Q: What part of the target does this binder cover, and what are we starting from? The target is the Doc toxin, or death on curing protein, from Cyanophyceae, perhaps only one domain of it. The binder is a nanobody.
Target sequence: MSQVSWLESALSDIQRHIETLQKSAPDAVDEFAEVIIHAGNSLETFPKRYPVVRQNSVIRKMPVPFGKYGYCLYYVVSDDDVLILQVMHGRESSPY
Starting nanobody sequence: EVQLVESGGGLVQAGGSLRLSCVASGITYDFDRMAWYRQPPGNERDWVATIVDGITFYADSVKGRFTVSRDNAKNTLYLQMNSLEPEDTATYYCWDLKRKIWGQGTLVTVSS

The two are predicted to dock like this:
């Protein structure tokens, strides 16, 4: 099983999305946190099941359904480690 | 049947600290997917903090002052509340995201 680690940038993204949800859909905050963390931690098994963002990239993109537009986790796999780099809302521009 | 019971509430002066506990009855319990909510007098229940698989998130109003922790050997979830302000006055509830169970609540009153 791979070890999953979250970069500070990814955790900061989650907190930013939580702040947005507190204003627009406060009842969804704890479910959002659960869904996102569970999705990222699921990469401990078969972490290469999601595609790289483009040919010759090492960065992979995992879509996570939540709300109308969903979210995307951007991550890399190195040896047996998974590192989650960013968490972006589906309407945000890709950082990669 | 699992029941959640909060304790540790009370009257405290502004700037003080309290530690709330949430205890599950009857069985060994896993506090992996839990939240704290609070209901100020005359207001709706507000989200305070969430813990999922050891990762914690906090409402902006409590970040830096409140800390969630757990001790699964003692079947207990904690909320450490520091630098309390009168605006923190509320009934505090623990919530099990997995089982959809609310605790009974414990009242915290912060005087100026």
């Amino acid at each position: 099983m791979s070890q999953v680690s979250w970069l500070e940038s990814a955790l900061s993204d989650i907190q930013r999305h939580i702040e947005t949800l507190q204003k627009s859909a406060p009842d969804a905050v704890d479910e959002f946190a659960e869904v996102i963390i569970h999705a990222g931690n699921s990469l401990e098994t078969f972490p290469k099941r999601y595609p790289v963002v483009r040919q010759n990239s090492v960065i992979r993109k995992m879509p996570v359904p939540f709300g109308k537009y969903g979210y995307c986790l951007y991550y890399v796999v190195s040896d047996d480690d998974v590192l989650i780099l960013q968490v972006m809302h589906g309407r945000e521009s890709s950082p990669y | 049947e699992v029941q959640l019971v909060e304790s540790g509430g009370g009257l405290v002066q502004a700037g003080g600290s309290l530690r709330l506990s949430c205890v599950a009855s009857g069985i060994t319990y896993d506090f992996d997917r839990m939240a704290w909510y609070r209901q100020p007098p005359g207001n709706e229940r507000d989200w305070v903090a969430t813990i999922v698989d050891g990762i914690t998130f906090y409402a902006d109003s409590v970040k830096g002052r409140f800390t969630v922790s757990r001790d699964n050997a003692k079947n207990t979830l904690y909320l450490q509340m520091n630098s309390l302000e009168p605006e923190d006055t509320a009934t505090y509830y623990c919530w099990d995201l997995k089982r959809k169970i609310w605790g009974q609540g414990t009242l915290v009153t912060v005087s100026s």

A: It covers a mostly helical face where a greasy patch sits beside a run of acidic residues. Residues are numbered sequentially along each chain. Everything here, structures and binding outcomes alike, comes from a structure prediction model; nothing was measured in an assay.

In the starting model, the binder's Phe57, Ile55 and Val52, all in CDR2, cover the greasy part: target Ile14, Ile18, Ala33 and Ile37, with Trp6 at the edge. Framework Trp47 adds contact with target Ile18, Gln22 and Val29. On the acidic side, Arg33 in CDR1 pairs with target Glu34, while Trp95 in CDR3 and framework Tyr37 hydrogen-bond to target Asp30. Leu97, also in CDR3, lies against Asp30 and Glu34.

Q: Take the center of the greasy patch first. What is the binding outcome of Phe57Tyr?

A: A large reduction, by prediction. Phe57 sits in CDR2 against target Ile14, Ile18, Ala33 and Ile37. With Tyr57 the model no longer places the binder with confidence, so there are no new contacts to compare. Tyrosine is nearly the same size but carries a polar hydroxyl, which probably suits such greasy surroundings poorly. Phe57 stays.

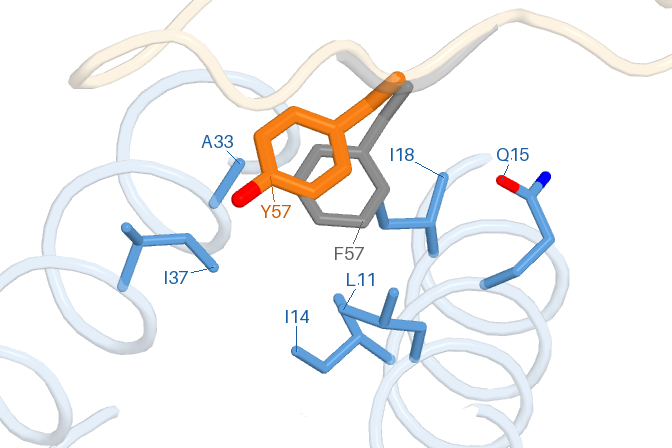
Phe57Tyr, with the old side chain in gray, the new one in orange and target residues including Ile14, Ile18, Ala33 and Ile37 in blue. The close-ups each come from a single predicted structure, whose polar contacts are dashed; only those that persist from model to model count as bonds in the text.

Q: How does the Val52Gly variant stack up against the best design so far?

A: Far behind it in predicted binding. Val52, in CDR2, touches target Glu34 and Ile37. Glycine has no side chain to fill that space, which may be why the model loses its confident placement. The starting design remains the reference.

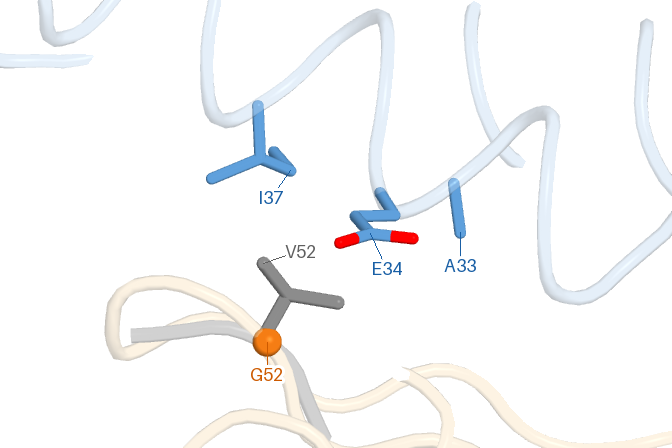
Val52Gly beside target Ala33, Glu34 and Ile37.

Q: Would Leu97Phe hurt how this binder sticks to the target?

A: No, the prediction is roughly level. In CDR3, Leu97 rests on target Asp30 and Glu34, and Phe97 rests on the same two. One hydrophobic side chain replaces another, so the similar result is plausible. The swap isn't carried forward.

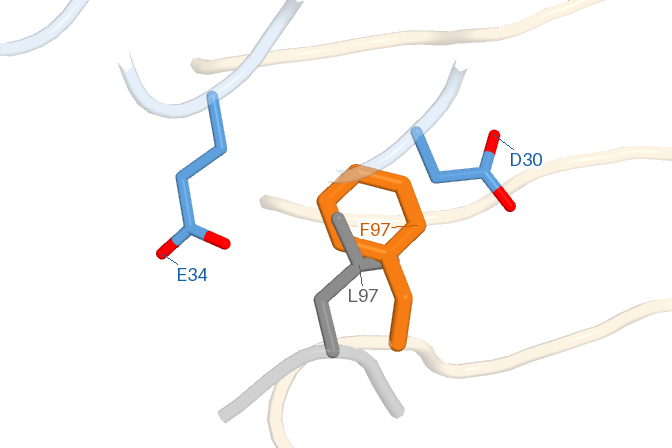
Leu97Phe beside target Asp30 and Glu34.

Q: I'm deciding whether to order the Phe57Arg variant. Does it bind better or worse than the best design so far?

A: Much worse, according to the model. This is the same CDR2 position among target Ile14, Ile18, Ala33 and Ile37, and again no reliable placement survives. A charged arginine is likely a poor match for a pocket lined mainly by hydrophobic side chains. Phe57 is kept.

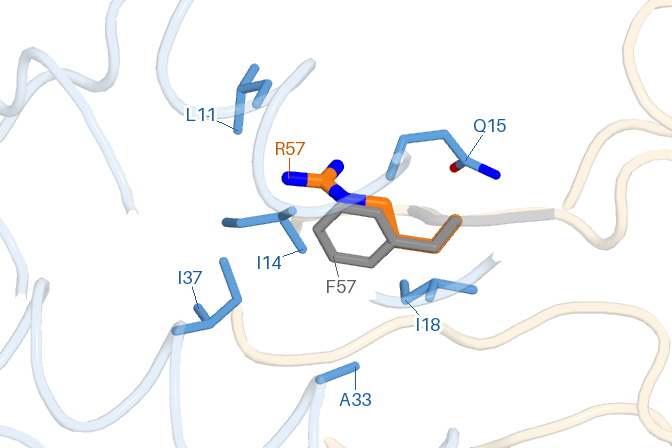
Phe57Arg beside target residues including Ile14, Ile18, Ala33 and Ile37.

Q: Can a double swap, Thr50Lys with Ala59Phe, out-bind the best design so far?

A: No, it is predicted to fall far short. Both positions are in CDR2 and touch the target only lightly: Thr50 near Asp30 and Ala33, Ala59 near Gln22. The double variant has no trustworthy pose. Both new side chains are much larger, so crowding is a possible cause, but this round can't say which swap does the damage. Neither is kept.

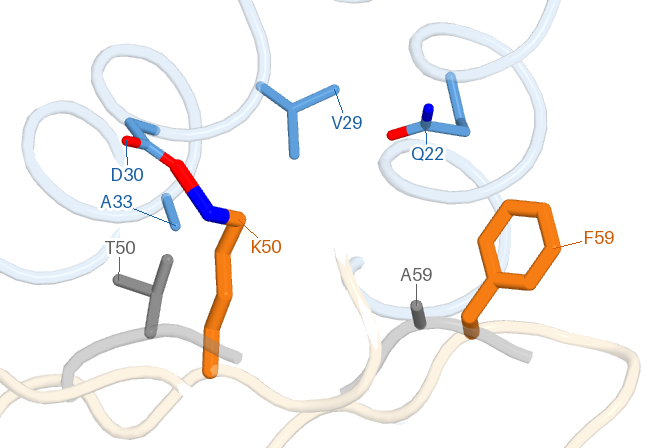
Thr50Lys and Ala59Phe beside target Gln22, Val29, Asp30 and Ala33.

Q: For my report, what is the expected effect of Ala59Pro on binding?

A: Expected to diminish it, plainly though not drastically. Ala59 has slight contact with target Gln22; Pro59 has equally slight contact with Gln15 and Glu19 instead. That small shift doesn't explain the loss. Ala59 stays.

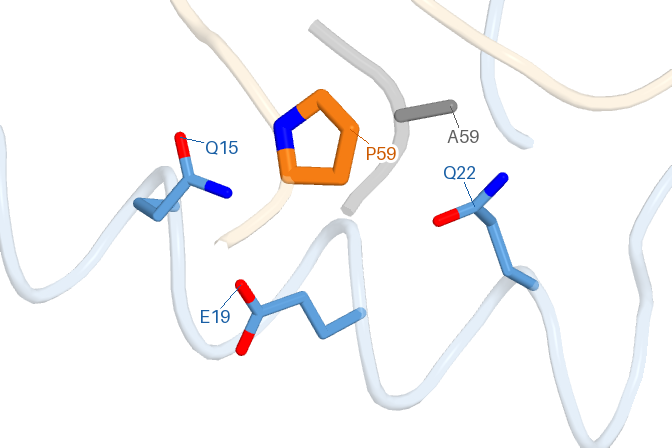
Ala59Pro beside target Gln15, Glu19 and Gln22.

Q: Over to CDR1. What is the binding outcome of Arg33Gly?

A: A large predicted reduction. Arg33 forms a salt bridge with target Glu34 and a hydrogen bond to His38. Glycine can offer neither through a side chain, and the model no longer settles on a confident complex. Losing the positive charge opposite Glu34 is the likely reason. Arg33 is retained.

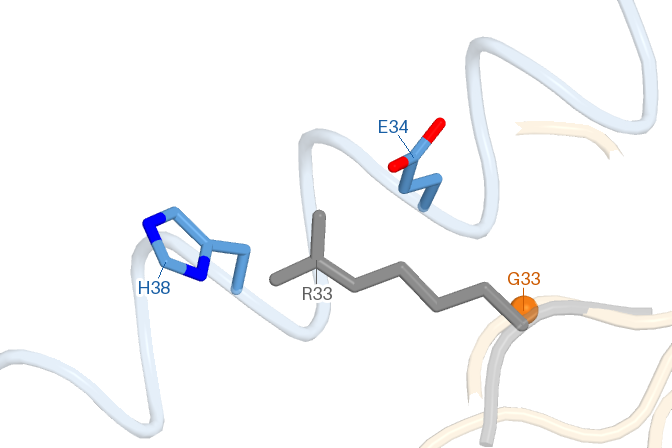
Arg33Gly beside target Glu34 and His38.

Q: How does Trp95Gln compare with the best design so far?

A: It is predicted to be far behind. Trp95, in CDR3, hydrogen-bonds to target Asp30, and with Gln95 the confident pose disappears. Glutamine is also able to hydrogen-bond, so the loss of a large aromatic side chain may matter more than the loss of polarity. Trp95 stays.

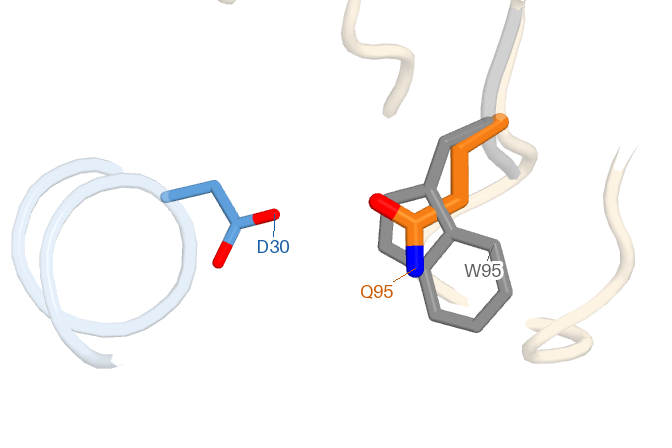
Trp95Gln beside target Asp30.

Q: Would Ile55Met hurt binding?

A: Yes, it's predicted to, by a plain margin. Ile55 in CDR2 nestles against target Trp6 and Ile37, and Met55 leaves the model unsure of the arrangement. Both side chains are hydrophobic, so greasiness alone doesn't seem to be enough; the shape of isoleucine may fit better. Ile55 is kept.

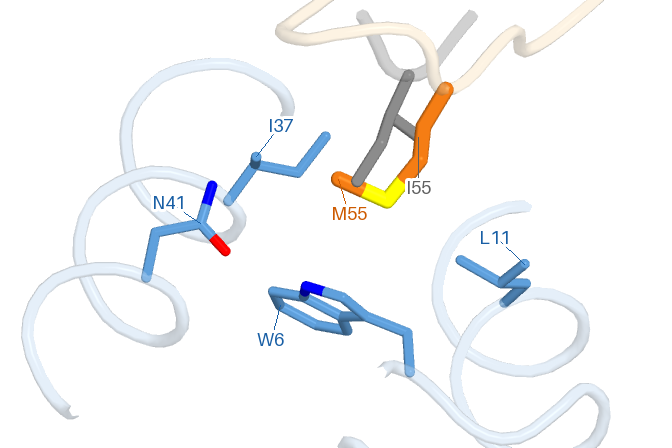
Ile55Met beside target Trp6, Leu11, Ile37 and Asn41.

Q: If I were ordering Asp53Gln, should I expect it to bind better or worse than the best design so far?

A: Much worse, on the prediction. Asp53 in CDR2 has only light contact with target Ile37 and Asn41, yet Gln53 yields no dependable pose. The swap removes a negative charge, but such slight contacts don't really account for so large a drop. Asp53 remains.

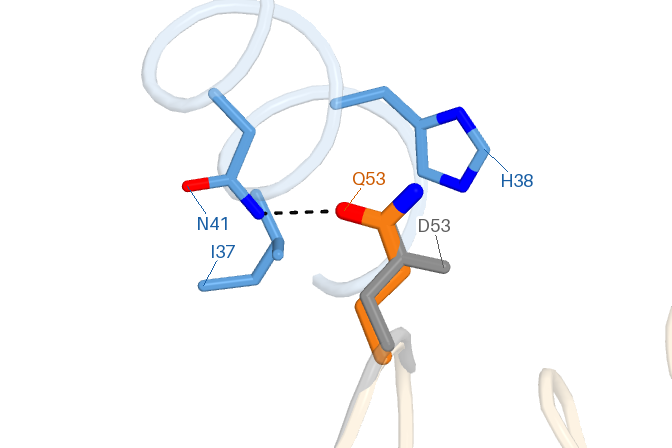
Asp53Gln beside target Ile37, His38 and Asn41.

Q: Can the pair Tyr58Phe and Leu97Arg out-bind the best design so far?

A: Yes, the model predicts that it can, and both swaps are carried forward. In CDR2, Phe58 keeps the hydrogen bond that Tyr58 made from its backbone to target Gln15. In CDR3, Arg97 still lies on Asp30 and Glu34, also reaches Glu31, and gains salt bridges with Asp30 and Glu34. Meanwhile Tyr37 loses its contacts with Asp30. A positive charge among acidic residues is a plausible source of the gain, but the two swaps came together, so the credit is unassigned.

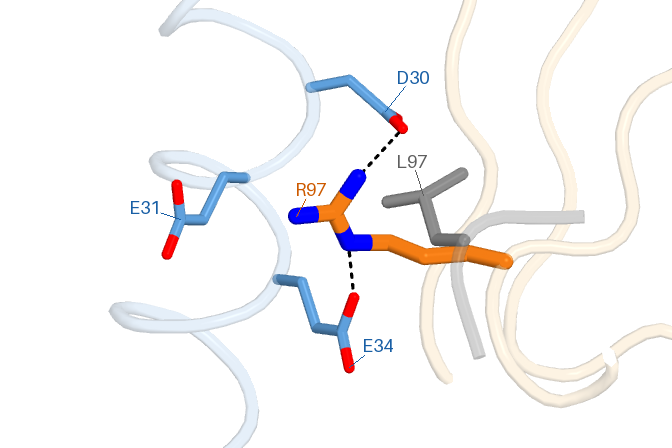
Leu97Arg beside target Asp30, Glu31 and Glu34.

Q: Now with Phe58 and Arg97 in place, what is the expected effect of Thr50His?

A: Expected to diminish binding greatly. Thr50 now hydrogen-bonds to target Asp30. His50 keeps that bond and adds contact with Asp30 and Ala33, while nearby Phe57 gives up Ala33 and picks up Leu11. The contacts alone don't explain the size of the loss, though the bulkier side chain may disturb its neighbors. Thr50 stays.

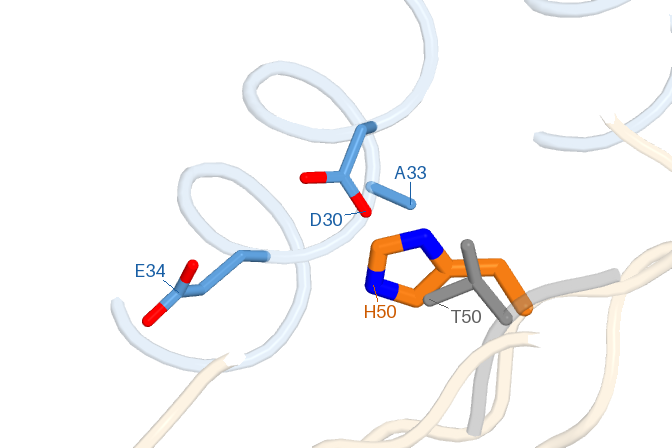
Thr50His beside target Asp30, Ala33 and Glu34.

Q: What is the binding outcome of Tyr29Phe?

A: A predicted improvement, so Phe29 joins the best design so far. This CDR1 residue has no steady contact with the target before or after the swap, so the interface offers no explanation. Any benefit would have to be indirect.

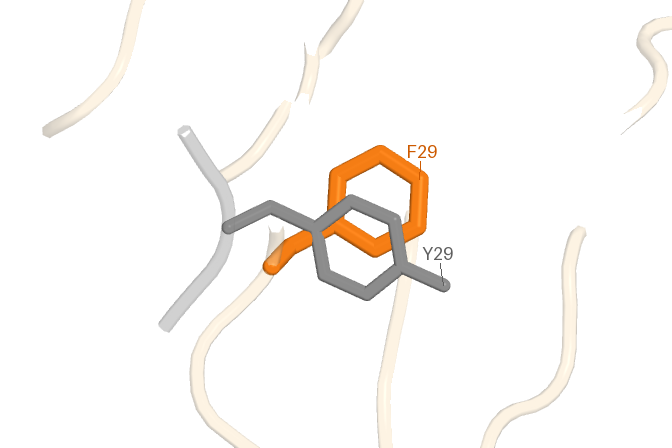
Tyr29Phe, with no target residue close enough to be drawn.

Q: How does the double swap Arg33Glu with Thr50Arg stack up against the best design so far?

A: Far behind it, by prediction. Glu33 loses the salt bridge with target Glu34 and puts two negative charges near each other, though it hydrogen-bonds to His38. Arg50 gains salt bridges with Asp30 and Glu34, but Arg97 no longer lies against Glu34 and Phe57 loses Ala33. Repulsion at position 33 is a likely contributor; the pair can't be untangled here. Both swaps are dropped.

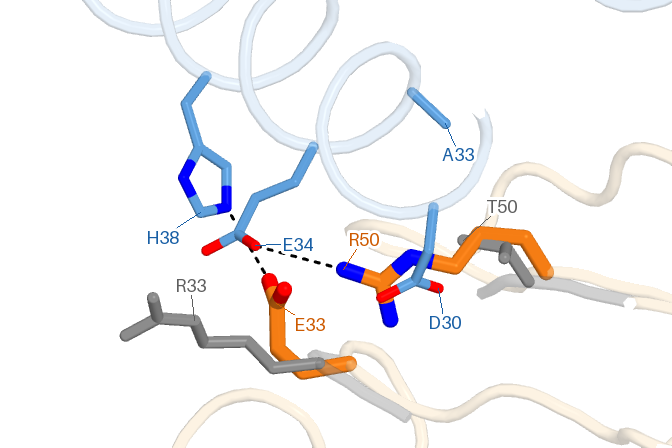
Arg33Glu and Thr50Arg beside target Asp30, Ala33, Glu34 and His38.

Q: Would Arg97Ser hurt how the binder holds on?

A: Yes, badly, the model predicts. Arg97 makes salt bridges with target Asp30 and Glu34; Ser97 only grazes them. Arg33 and Trp95 pick up contacts with Glu34, His38 and Asp30, but these don't make up the difference. The missing positive charge is the probable cause. Since this swap stands alone, it supports Arg97's importance in this design, and Arg97 stays.

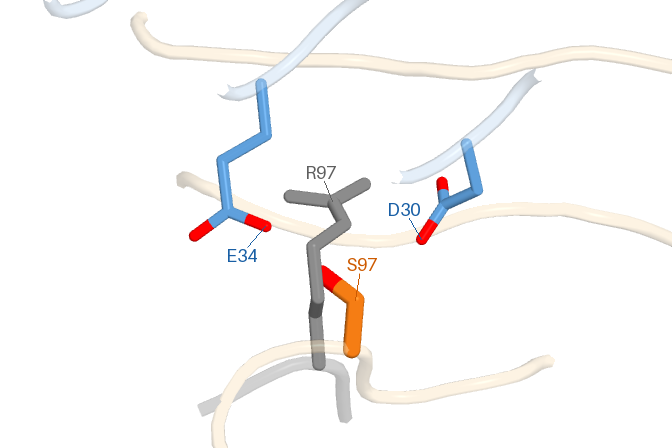
Arg97Ser beside target Asp30 and Glu34.

Q: Suppose I order Thr50Ser. Better or worse than the best design so far?

A: Better, according to the prediction, and Ser50 is carried forward. Both Thr50 and Ser50 hydrogen-bond to target Asp30, so the listed contact is unchanged. Serine is slightly smaller, which may ease the fit while keeping the polar group.

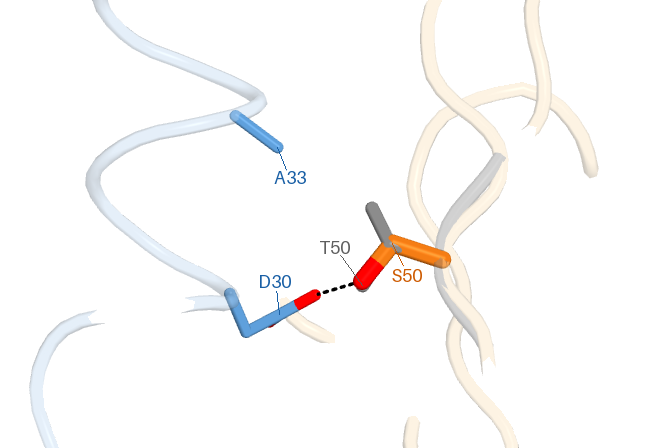
Thr50Ser beside target Asp30 and Ala33.

Q: Can Asp53Lys out-bind the best design so far?

A: No, it falls far short in the model. Asp53 now touches target Ile37 and hydrogen-bonds to Asn41. Lys53 keeps the first contact but loses the bond, and added contacts from Arg33 to Glu34 and Arg97 to Glu31 don't compensate. Losing that polar link is a reasonable suspect. Asp53 stays.

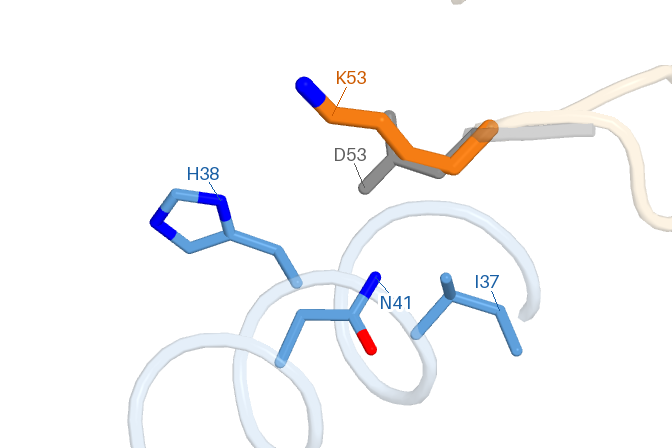
Asp53Lys beside target Ile37, His38 and Asn41.

Q: So which design comes out on top?

A: The one carrying Tyr29Phe, Thr50Ser, Tyr58Phe and Leu97Arg. It is predicted to bind far better than the start, with a confident modelled interface.
Best design sequence: EVQLVESGGGLVQAGGSLRLSCVASGITFDFDRMAWYRQPPGNERDWVASIVDGITFFADSVKGRFTVSRDNAKNTLYLQMNSLEPEDTATYYCWDRKRKIWGQGTLVTVSS

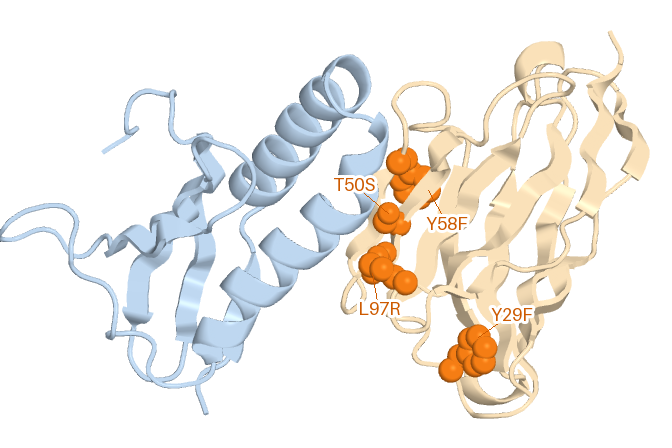
The whole complex, target in pale blue and binder in pale orange, with the side chains that differ from the start as orange spheres.

Q: What does this target want from a binder?

A: The predictions favor a hydrophobic CDR2 core flanked by positive charge. Phe57 belongs among target Ile14, Ile18, Ala33 and Ile37; both a polar hydroxyl and a charge there are predicted to cost a lot. Val52 and Ile55 complete the core, where glycine at 52 or methionine at 55 does worse.

Opposite the acidic residues, keep Arg33 for Glu34 and Arg97 for Asp30 and Glu34. Avoid glycine at 33; glutamate there also looks poor, though it was tried only alongside Thr50Arg. At 97, leucine and phenylalanine came out level in the starting design, while serine in place of arginine fared much worse later.

Position 50 favors a small polar residue near Asp30: serine over threonine, and threonine over histidine. Lysine and arginine also sat in losing variants, but each with a partner swap. Keep Asp53, since neither glutamine nor lysine replaces it well, and Trp95 over glutamine, even though Trp95's role is less clear in the best model. Ala59 is safer than proline.

Two points stay open. Phe29 helps in the predictions without touching the target, and Phe58 was never separated from Arg97, so its own value is unknown.